# Nanobody design against a Caudoviricetes Mrr domain protein

The starting design was a 112-residue nanobody (VHH) modelled against a type IV restriction endonuclease Mrr domain-containing protein from Caudoviricetes, possibly a single domain of it.

Target: MSKSKAKGTAFETLIVGYLKDTYPNVERRTLSGVHDKGDIAGTNKKLIWECKDHKTLNFSGWLKEAEVERGNANAEYGIVVAKRRGHGDAGAQYAVLTLEALVQLLKKAGLV

Starting nanobody: EVQLVESGGGLVQAGGSLRLSCVASGITDSLGSRAWYRQPPGNERDWVATITGGETYYADSVKGRFTVSRDNAKNTLYLQMNSLEPEDTATYYCWDGANNIWGQGTLVTVSS

This is the structural model for those sequences.
Amino acid sequence: MSKSKAKGTAFETLIVGYLKDTYPNVERRTLSGVHDKGDIAGTNKKLIWECKDHKTLNFSGWLKEAEVERGNANAEYGIVVAKRRGHGDAGAQYAVLTLEALVQLLKKAGLV
Amino acid sequence: EVQLVESGGGLVQAGGSLRLSCVASGITDSLGSRAWYRQPPGNERDWVATITGGETYYADSVKGRFTVSRDNAKNTLYLQMNSLEPEDTATYYCWDGANNIWGQGTLVTVSS
């Protein structure tokens, strides 16, 4: 049971609202599938999103969670979206990947 | 050129063990992500296990039964599969994250 359930829900809603301009069917993932595929559904089946709104940043632990979720979803990328203190706009939040994952995205984008 | 070649598949009785190997040619970054996936007959490819830098991650369905490891001197990724069950029947593929490259697969058949 998440101790940050109410904060996590509000943060997930903020991120969903931002992503809707790019992914019209994006929504918060229901708790009925609790293990396994991240906090946000309806973007691209190759992406999973793990949203974190905590006072203390724990990128290492969150990336471990995202890797398991990525694998269980058979996705290509596990993305941590983390609350950035002092910044209310959704687009200003941290997006955290491993360097390897970022380099693969840069290759797909033609920036290498 | 990086290529991955799996071996070690075969027919095994339920309850048995098998070790798969995946040899990388063309020498890649030994600290990058390597993973095993499997494709059961008539189904999509499912994630099995990942090794990154020495950290290992497993799908829930194989935890405690399968162990991923690698020998960097031999550029070889291993999957030790114990307590095999008929639902483990699949073609097993290795994957290299740094290059986003797949092997050809090795078939594992578990009979009851």

All structures and binding outcomes here were computed, not measured. Numbering is sequential along each chain, without an antibody scheme.

The nanobody used both framework and CDRs. Its Tyr37 hydrogen-bonded to target Arg70, and its Arg45, Asp46 and Trp47 to Asn74 in a target loop. Trp47 and CDR2 lay along the helical stretch from Lys64 to Asn72, while CDR1 and CDR3 reached Glu100 and Gln104 on another helix.

Each mutant was compared with the baseline, the best design up to that point. All mutated residues belong to the nanobody.

## N99G and N100L

Asn99 and Asn100 of CDR3 only grazed target Gln104. Replacing both ranked far lower, and the mutant could not be reliably placed. Such faint contacts do not explain the drop.

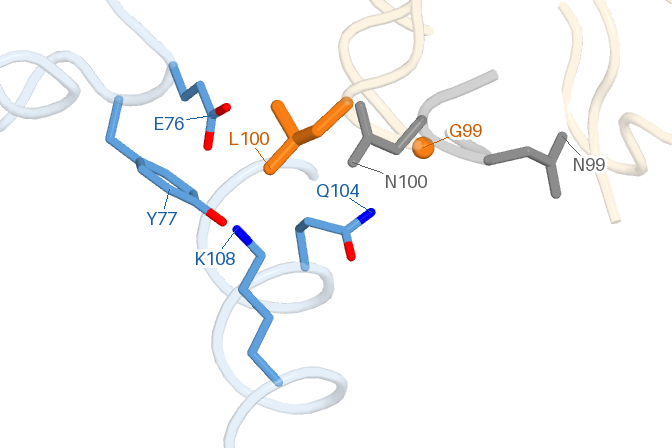
N99G and N100L near target Glu76, Tyr77, Gln104 and Lys108, with old side chains gray, new ones orange and target residues blue. In every panel, a dashed line is a polar contact in that particular model; the text goes by what most predictions agree on, which may be fewer bonds.

## E55Q

Glu55 of CDR2 formed a salt bridge with target Lys64. The glutamine mutant was predicted to bind much worse and had no dependable pose. Glutamine is similar in size but neutral, suggesting that the charge mattered.

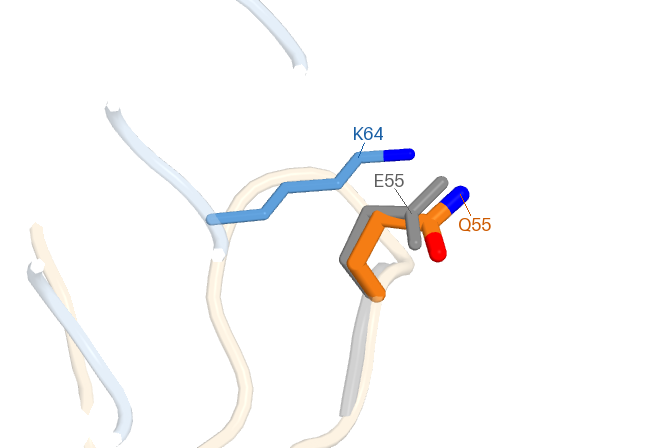
E55Q beside target Lys64, overlaid on the baseline pose.

## T28I and E55D

Thr28 of CDR1 had no lasting target contact, and Glu55 paired with target Lys64. This mutant ranked lower, with uncertain placement. Aspartate keeps the charge, and neither mutation could be singled out.

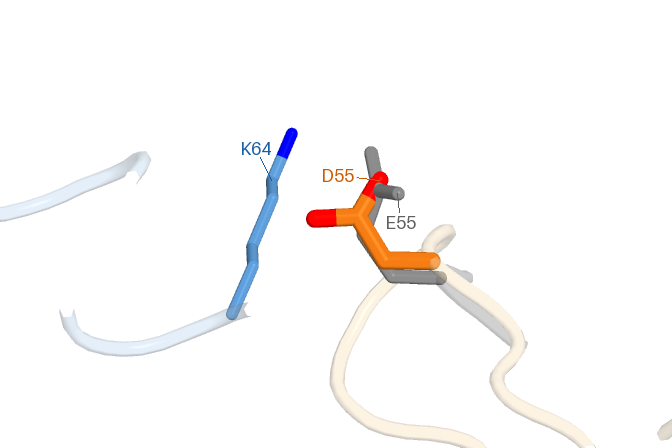
E55D beside target Lys64.

## S33M, Y57F, A59V and N100T

Ser33 of CDR1 hydrogen-bonded to target Glu100 through side chain and backbone. In CDR2, Tyr57 rested against target Lys64 and Glu67, and Ala59 brushed Asn72. Asn100 grazed target Gln104.

The combination was computed to be favorable and became the baseline. Met33 retained the backbone bond and Phe57 the packing, while Val59 and Thr100 made only faint contact. Asp46 lost its bond to target Asn74. Greater hydrophobicity may have helped, but no single mutation could be credited.

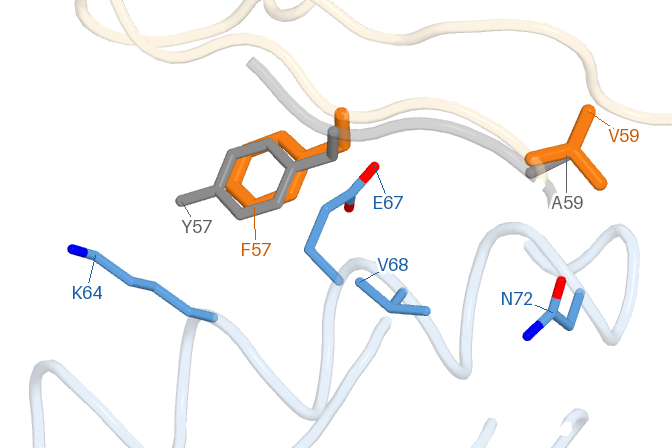
Y57F and A59V near target Lys64, Glu67, Val68 and Asn72.

## M33S and F57N

Met33 bonded to target Glu100 through its backbone, and Phe57 lay against Lys64 and Glu67. Smaller, polar replacements ranked far lower and left the pose unresolved. Lost nonpolar surface at either position could be responsible.

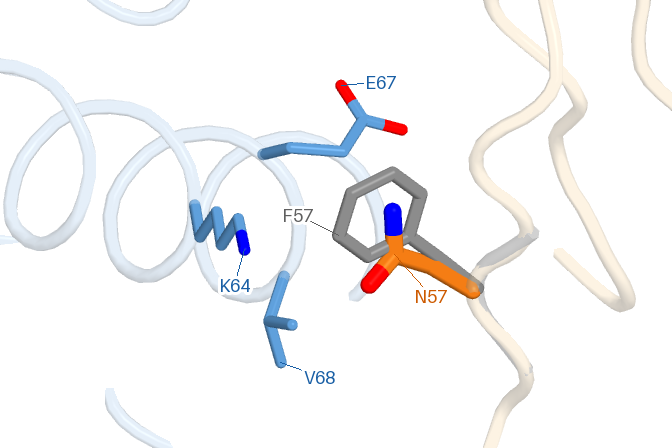
F57N near target Lys64, Glu67 and Val68, overlaid on the baseline pose.

## M33K

Here Met33, with its backbone bond to target Glu100, changed alone. Lysine was computed to be strongly unfavorable, giving no trustworthy pose. Despite the acidic residues nearby, the site may accommodate a charged tip poorly, perhaps because of target Arg70.

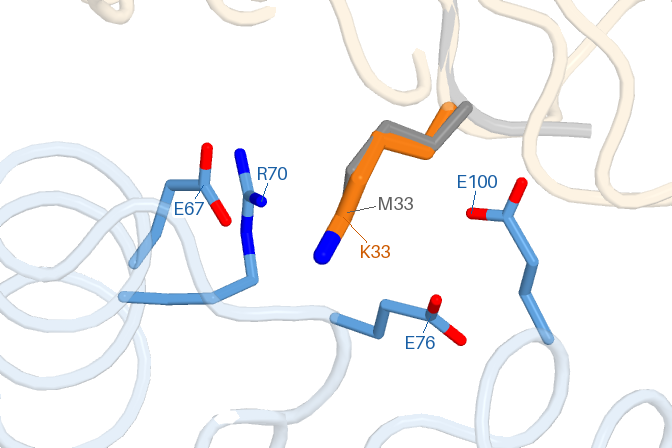
M33K among target Glu67, Arg70, Glu76 and Glu100, overlaid on the baseline pose.

## L31H and F57E

Leu31 of CDR1 had no consistent target contact, whereas Phe57 covered target Lys64 and Glu67. Predicted binding was much worse, and placement was unreliable. Glutamate would trade the ring for a charge that could repel Glu67, though L31H may have contributed.

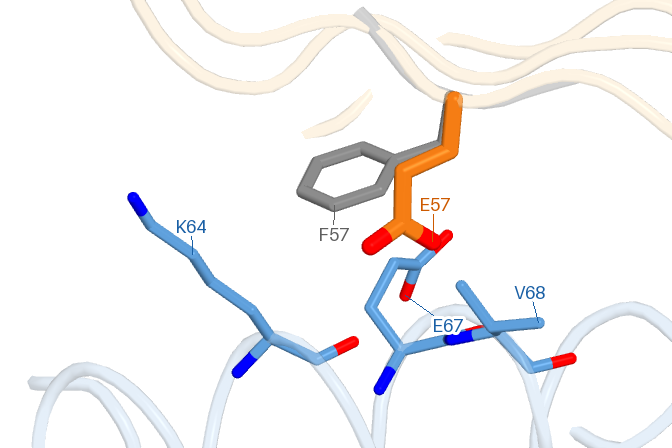
F57E near target Lys64, Glu67 and Val68, overlaid on the baseline pose.

## F57I

Isoleucine alone replaced the ring resting on target Lys64 and Glu67. The mutant ranked far lower and found no convincing pose. Hydrophobicity was apparently insufficient, and a flat ring may fit this helix better than a branched chain.

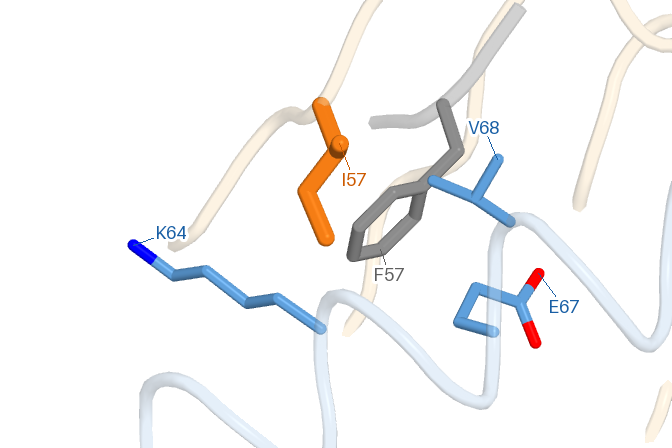
F57I near target Lys64, Glu67 and Val68.

## D29N, M33F, E55D and V59E

Asp29 of CDR1 lacked stable contacts. Met33 bonded to target Glu100, Glu55 paired with Lys64, and Val59 skimmed Asn72. Together the mutations were computed to be strongly unfavorable, with no reliable pose. Bulk at 33 or charge at 59 might have interfered, but neither was isolated.

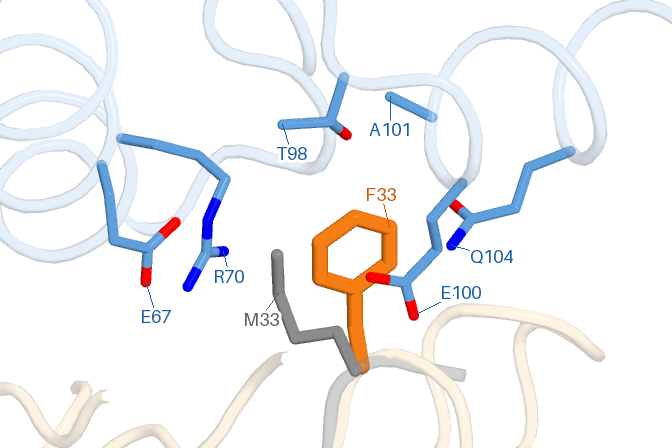
M33F near target Glu67, Arg70, Glu100 and Gln104, overlaid on the baseline pose.

## T50G and G97D

Thr50 of CDR2 hydrogen-bonded to target Glu67 and Arg70 and nestled against Glu67. The backbone of Gly97 in CDR3 bonded to target Gln104. The mutant was predicted to bind much worse, its position uncertain. Glycine removes the bonding hydroxyl, and aspartate brings negative charge near target Glu76; either could be costly.

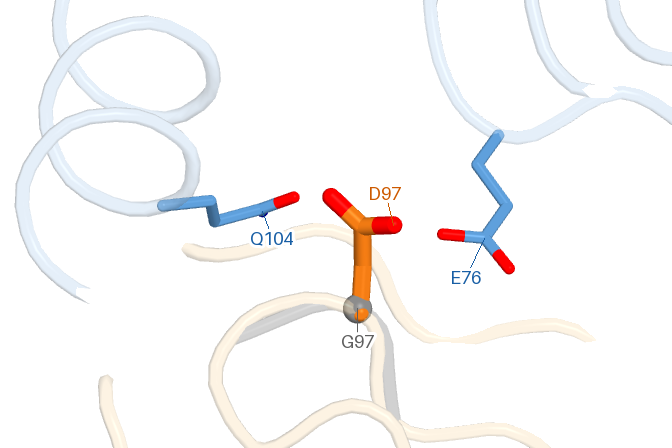
G97D near target Glu76 and Gln104, overlaid on the baseline pose.

## D29R and E55D

Asp29 made no persistent target contact, while Glu55 lay against target Lys64 in a salt bridge. This pair ranked higher and was carried forward.

Asp55 preserved both interactions, and Arg29 formed no stable contact. Phe57 now also reached target Val68, and Asp46 regained its bond to Asn74 as Arg45 lost its own. Arg29 might have complemented the acidic patch from a distance. However, E55D had also appeared in lower-ranked mutants, and neither mutation was tested alone.

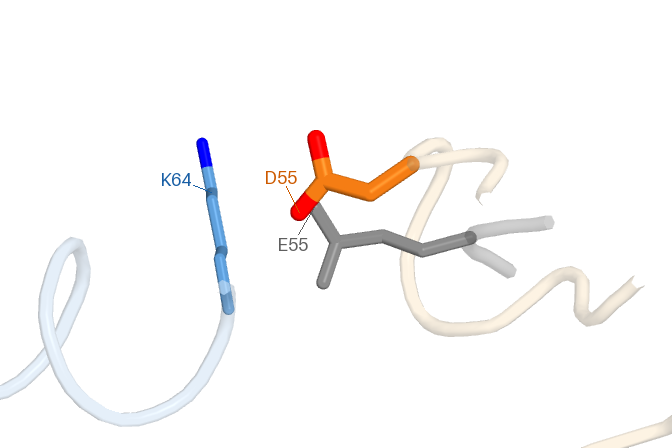
E55D beside target Lys64.

## M33I, T50S, F57I and G97E

Met33 and Gly97 made backbone bonds to target Glu100 and Gln104, respectively. Thr50 bonded to target Glu67, and Phe57 covered Lys64, Glu67 and Val68. The mutant was predicted to bind worse.

The pose shifted. Ser50 kept its contacts and Glu97 met target Tyr77, but Ile33 disengaged and Ile57 missed Val68. Trp47 and Trp95 gained packing, while Asp46 and Trp47 lost their bonds to target Asn74, and Ala98 its bond to Glu100. These losses probably outweighed the gains.

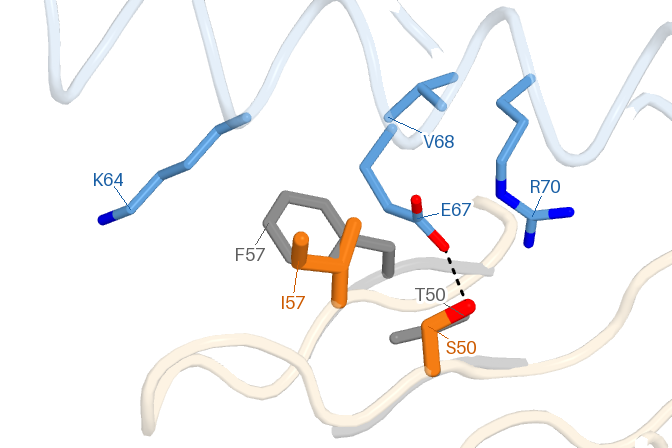
F57I and T50S near target Lys64, Glu67, Val68 and Arg70.

## F57Y

Phe57, lying across target Lys64, Glu67 and Val68, reverted to tyrosine. The change was computed to be strongly unfavorable. Tyr57 missed Val68 and Asp46 lost its bond to Asn74, although Trp95 gained contact with Arg70. The hydroxyl may have kept the ring from seating fully.

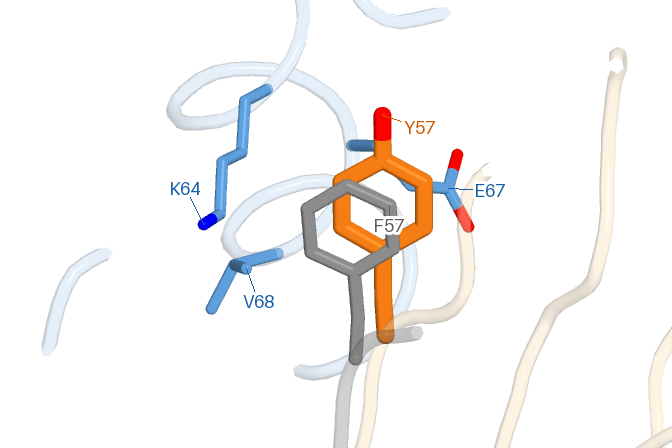
F57Y near target Lys64, Glu67 and Val68.

## T50R

Thr50 sat against target Glu67 and hydrogen-bonded to it. Arginine ranked far lower, with no credible pose. Although it could pair with Glu67, it was probably too large and too close to target Arg70.

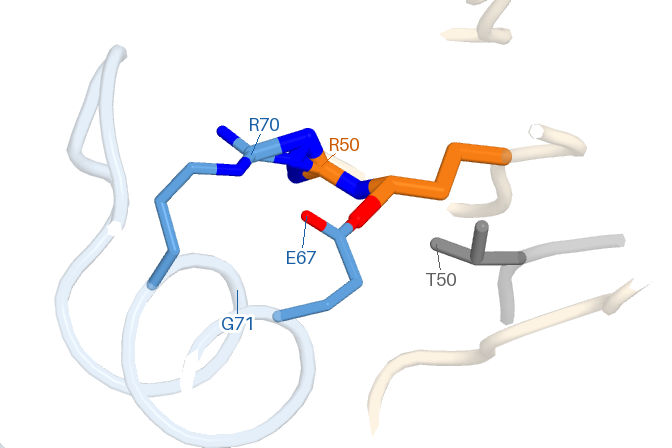
T50R near target Glu67, Arg70 and Gly71.

## T50S, F57K, V59L and G97N

Thr50 bonded to target Glu67, Phe57 covered the helix beside it, Val59 brushed Asn72, and Gly97 bonded to Gln104. Predicted binding was much worse, and the pose was undetermined. Replacing the ring with a positive charge beside target Lys64 was one plausible cause among several.

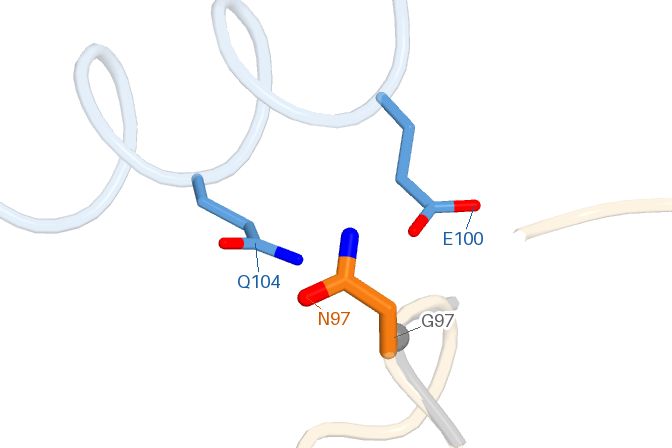
G97N near target Glu100 and Gln104, overlaid on the baseline pose.

## G32Q and F57N

Gly32 of CDR1 just reached target Glu100, and Phe57 rested on Lys64, Glu67 and Val68. The mutant ranked far lower.

Yet Gln32 pressed against Glu100, and Asn57 kept the ring's partners while hydrogen-bonding to Lys64. Arg45, Thr56 and Trp95 also gained contacts. These additions do not explain the result; lost aromatic surface or glycine flexibility might.

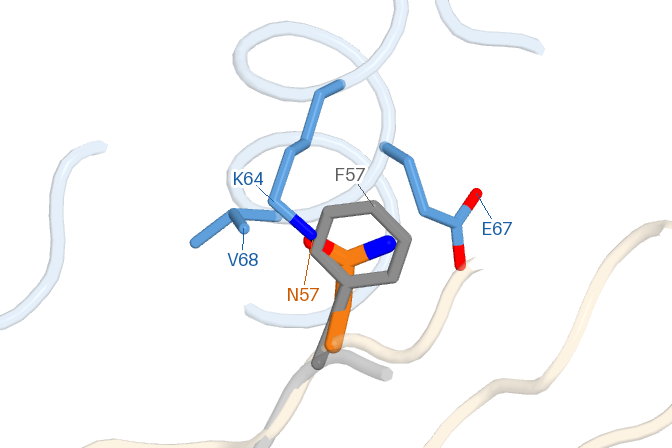
F57N near target Lys64, Glu67 and Val68.

## G97Y

Gly97 held target Gln104 through a backbone hydrogen bond. The tyrosine mutant was predicted to bind better and became the baseline.

Tyr97 kept that bond, lay against target Glu100, Ala101 and Gln104, and hydrogen-bonded to the backbone of Glu76. Trp95 gained packing against target Arg70 and Thr100 a bond to Gln104, while Ala98 lost its backbone bond to Glu100. The ring probably filled space that glycine left empty, with its hydroxyl securing the far end.

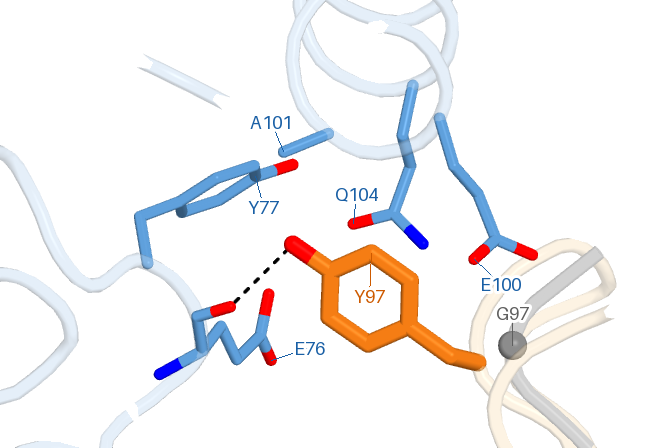
G97Y among target Glu76, Tyr77, Glu100, Ala101 and Gln104.

## The resulting design

The best design carried D29R, S33M, E55D, Y57F, A59V, G97Y and N100T. It ranked far higher than the start, and its interface was predicted with confidence.

Final nanobody: EVQLVESGGGLVQAGGSLRLSCVASGITRSLGMRAWYRQPPGNERDWVATITGGDTFYVDSVKGRFTVSRDNAKNTLYLQMNSLEPEDTATYYCWDYANTIWGQGTLVTVSS

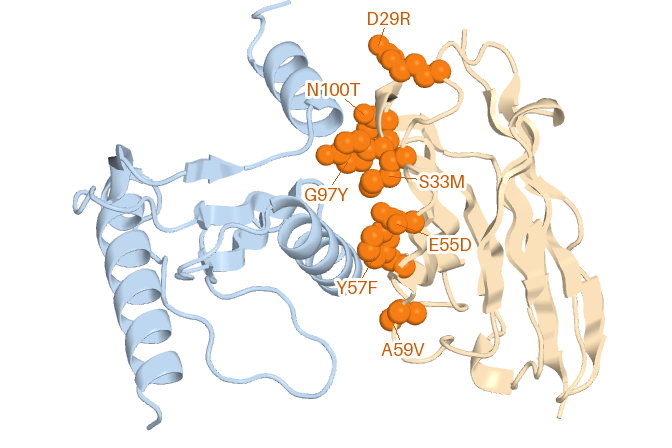
The final complex, with the target pale blue, the nanobody pale orange and side chains differing from the start as orange spheres.

## What the predictions favor

Along the target's Lys64–Val68 stretch, the predictions favor an acidic residue at nanobody position 55, phenylalanine at 57 and a small hydroxyl side chain, here threonine, at 50. Toward target Glu100 and Gln104, they favor tyrosine at 97 and methionine at 33, which in the final model also rested against Glu67.

Nanobody Tyr37 and Trp95 engaged target Arg70, and Asp46 and Trp47 held Asn74. These were never mutated, so only the modelled contacts argue for keeping them.

The predictions disfavor neutralizing position 55, lysine at 33, arginine at 50 and replacing Phe57, even with tyrosine or isoleucine. Neither an opposite charge near an acidic target residue nor additional hydrogen bonds guaranteed a higher rank.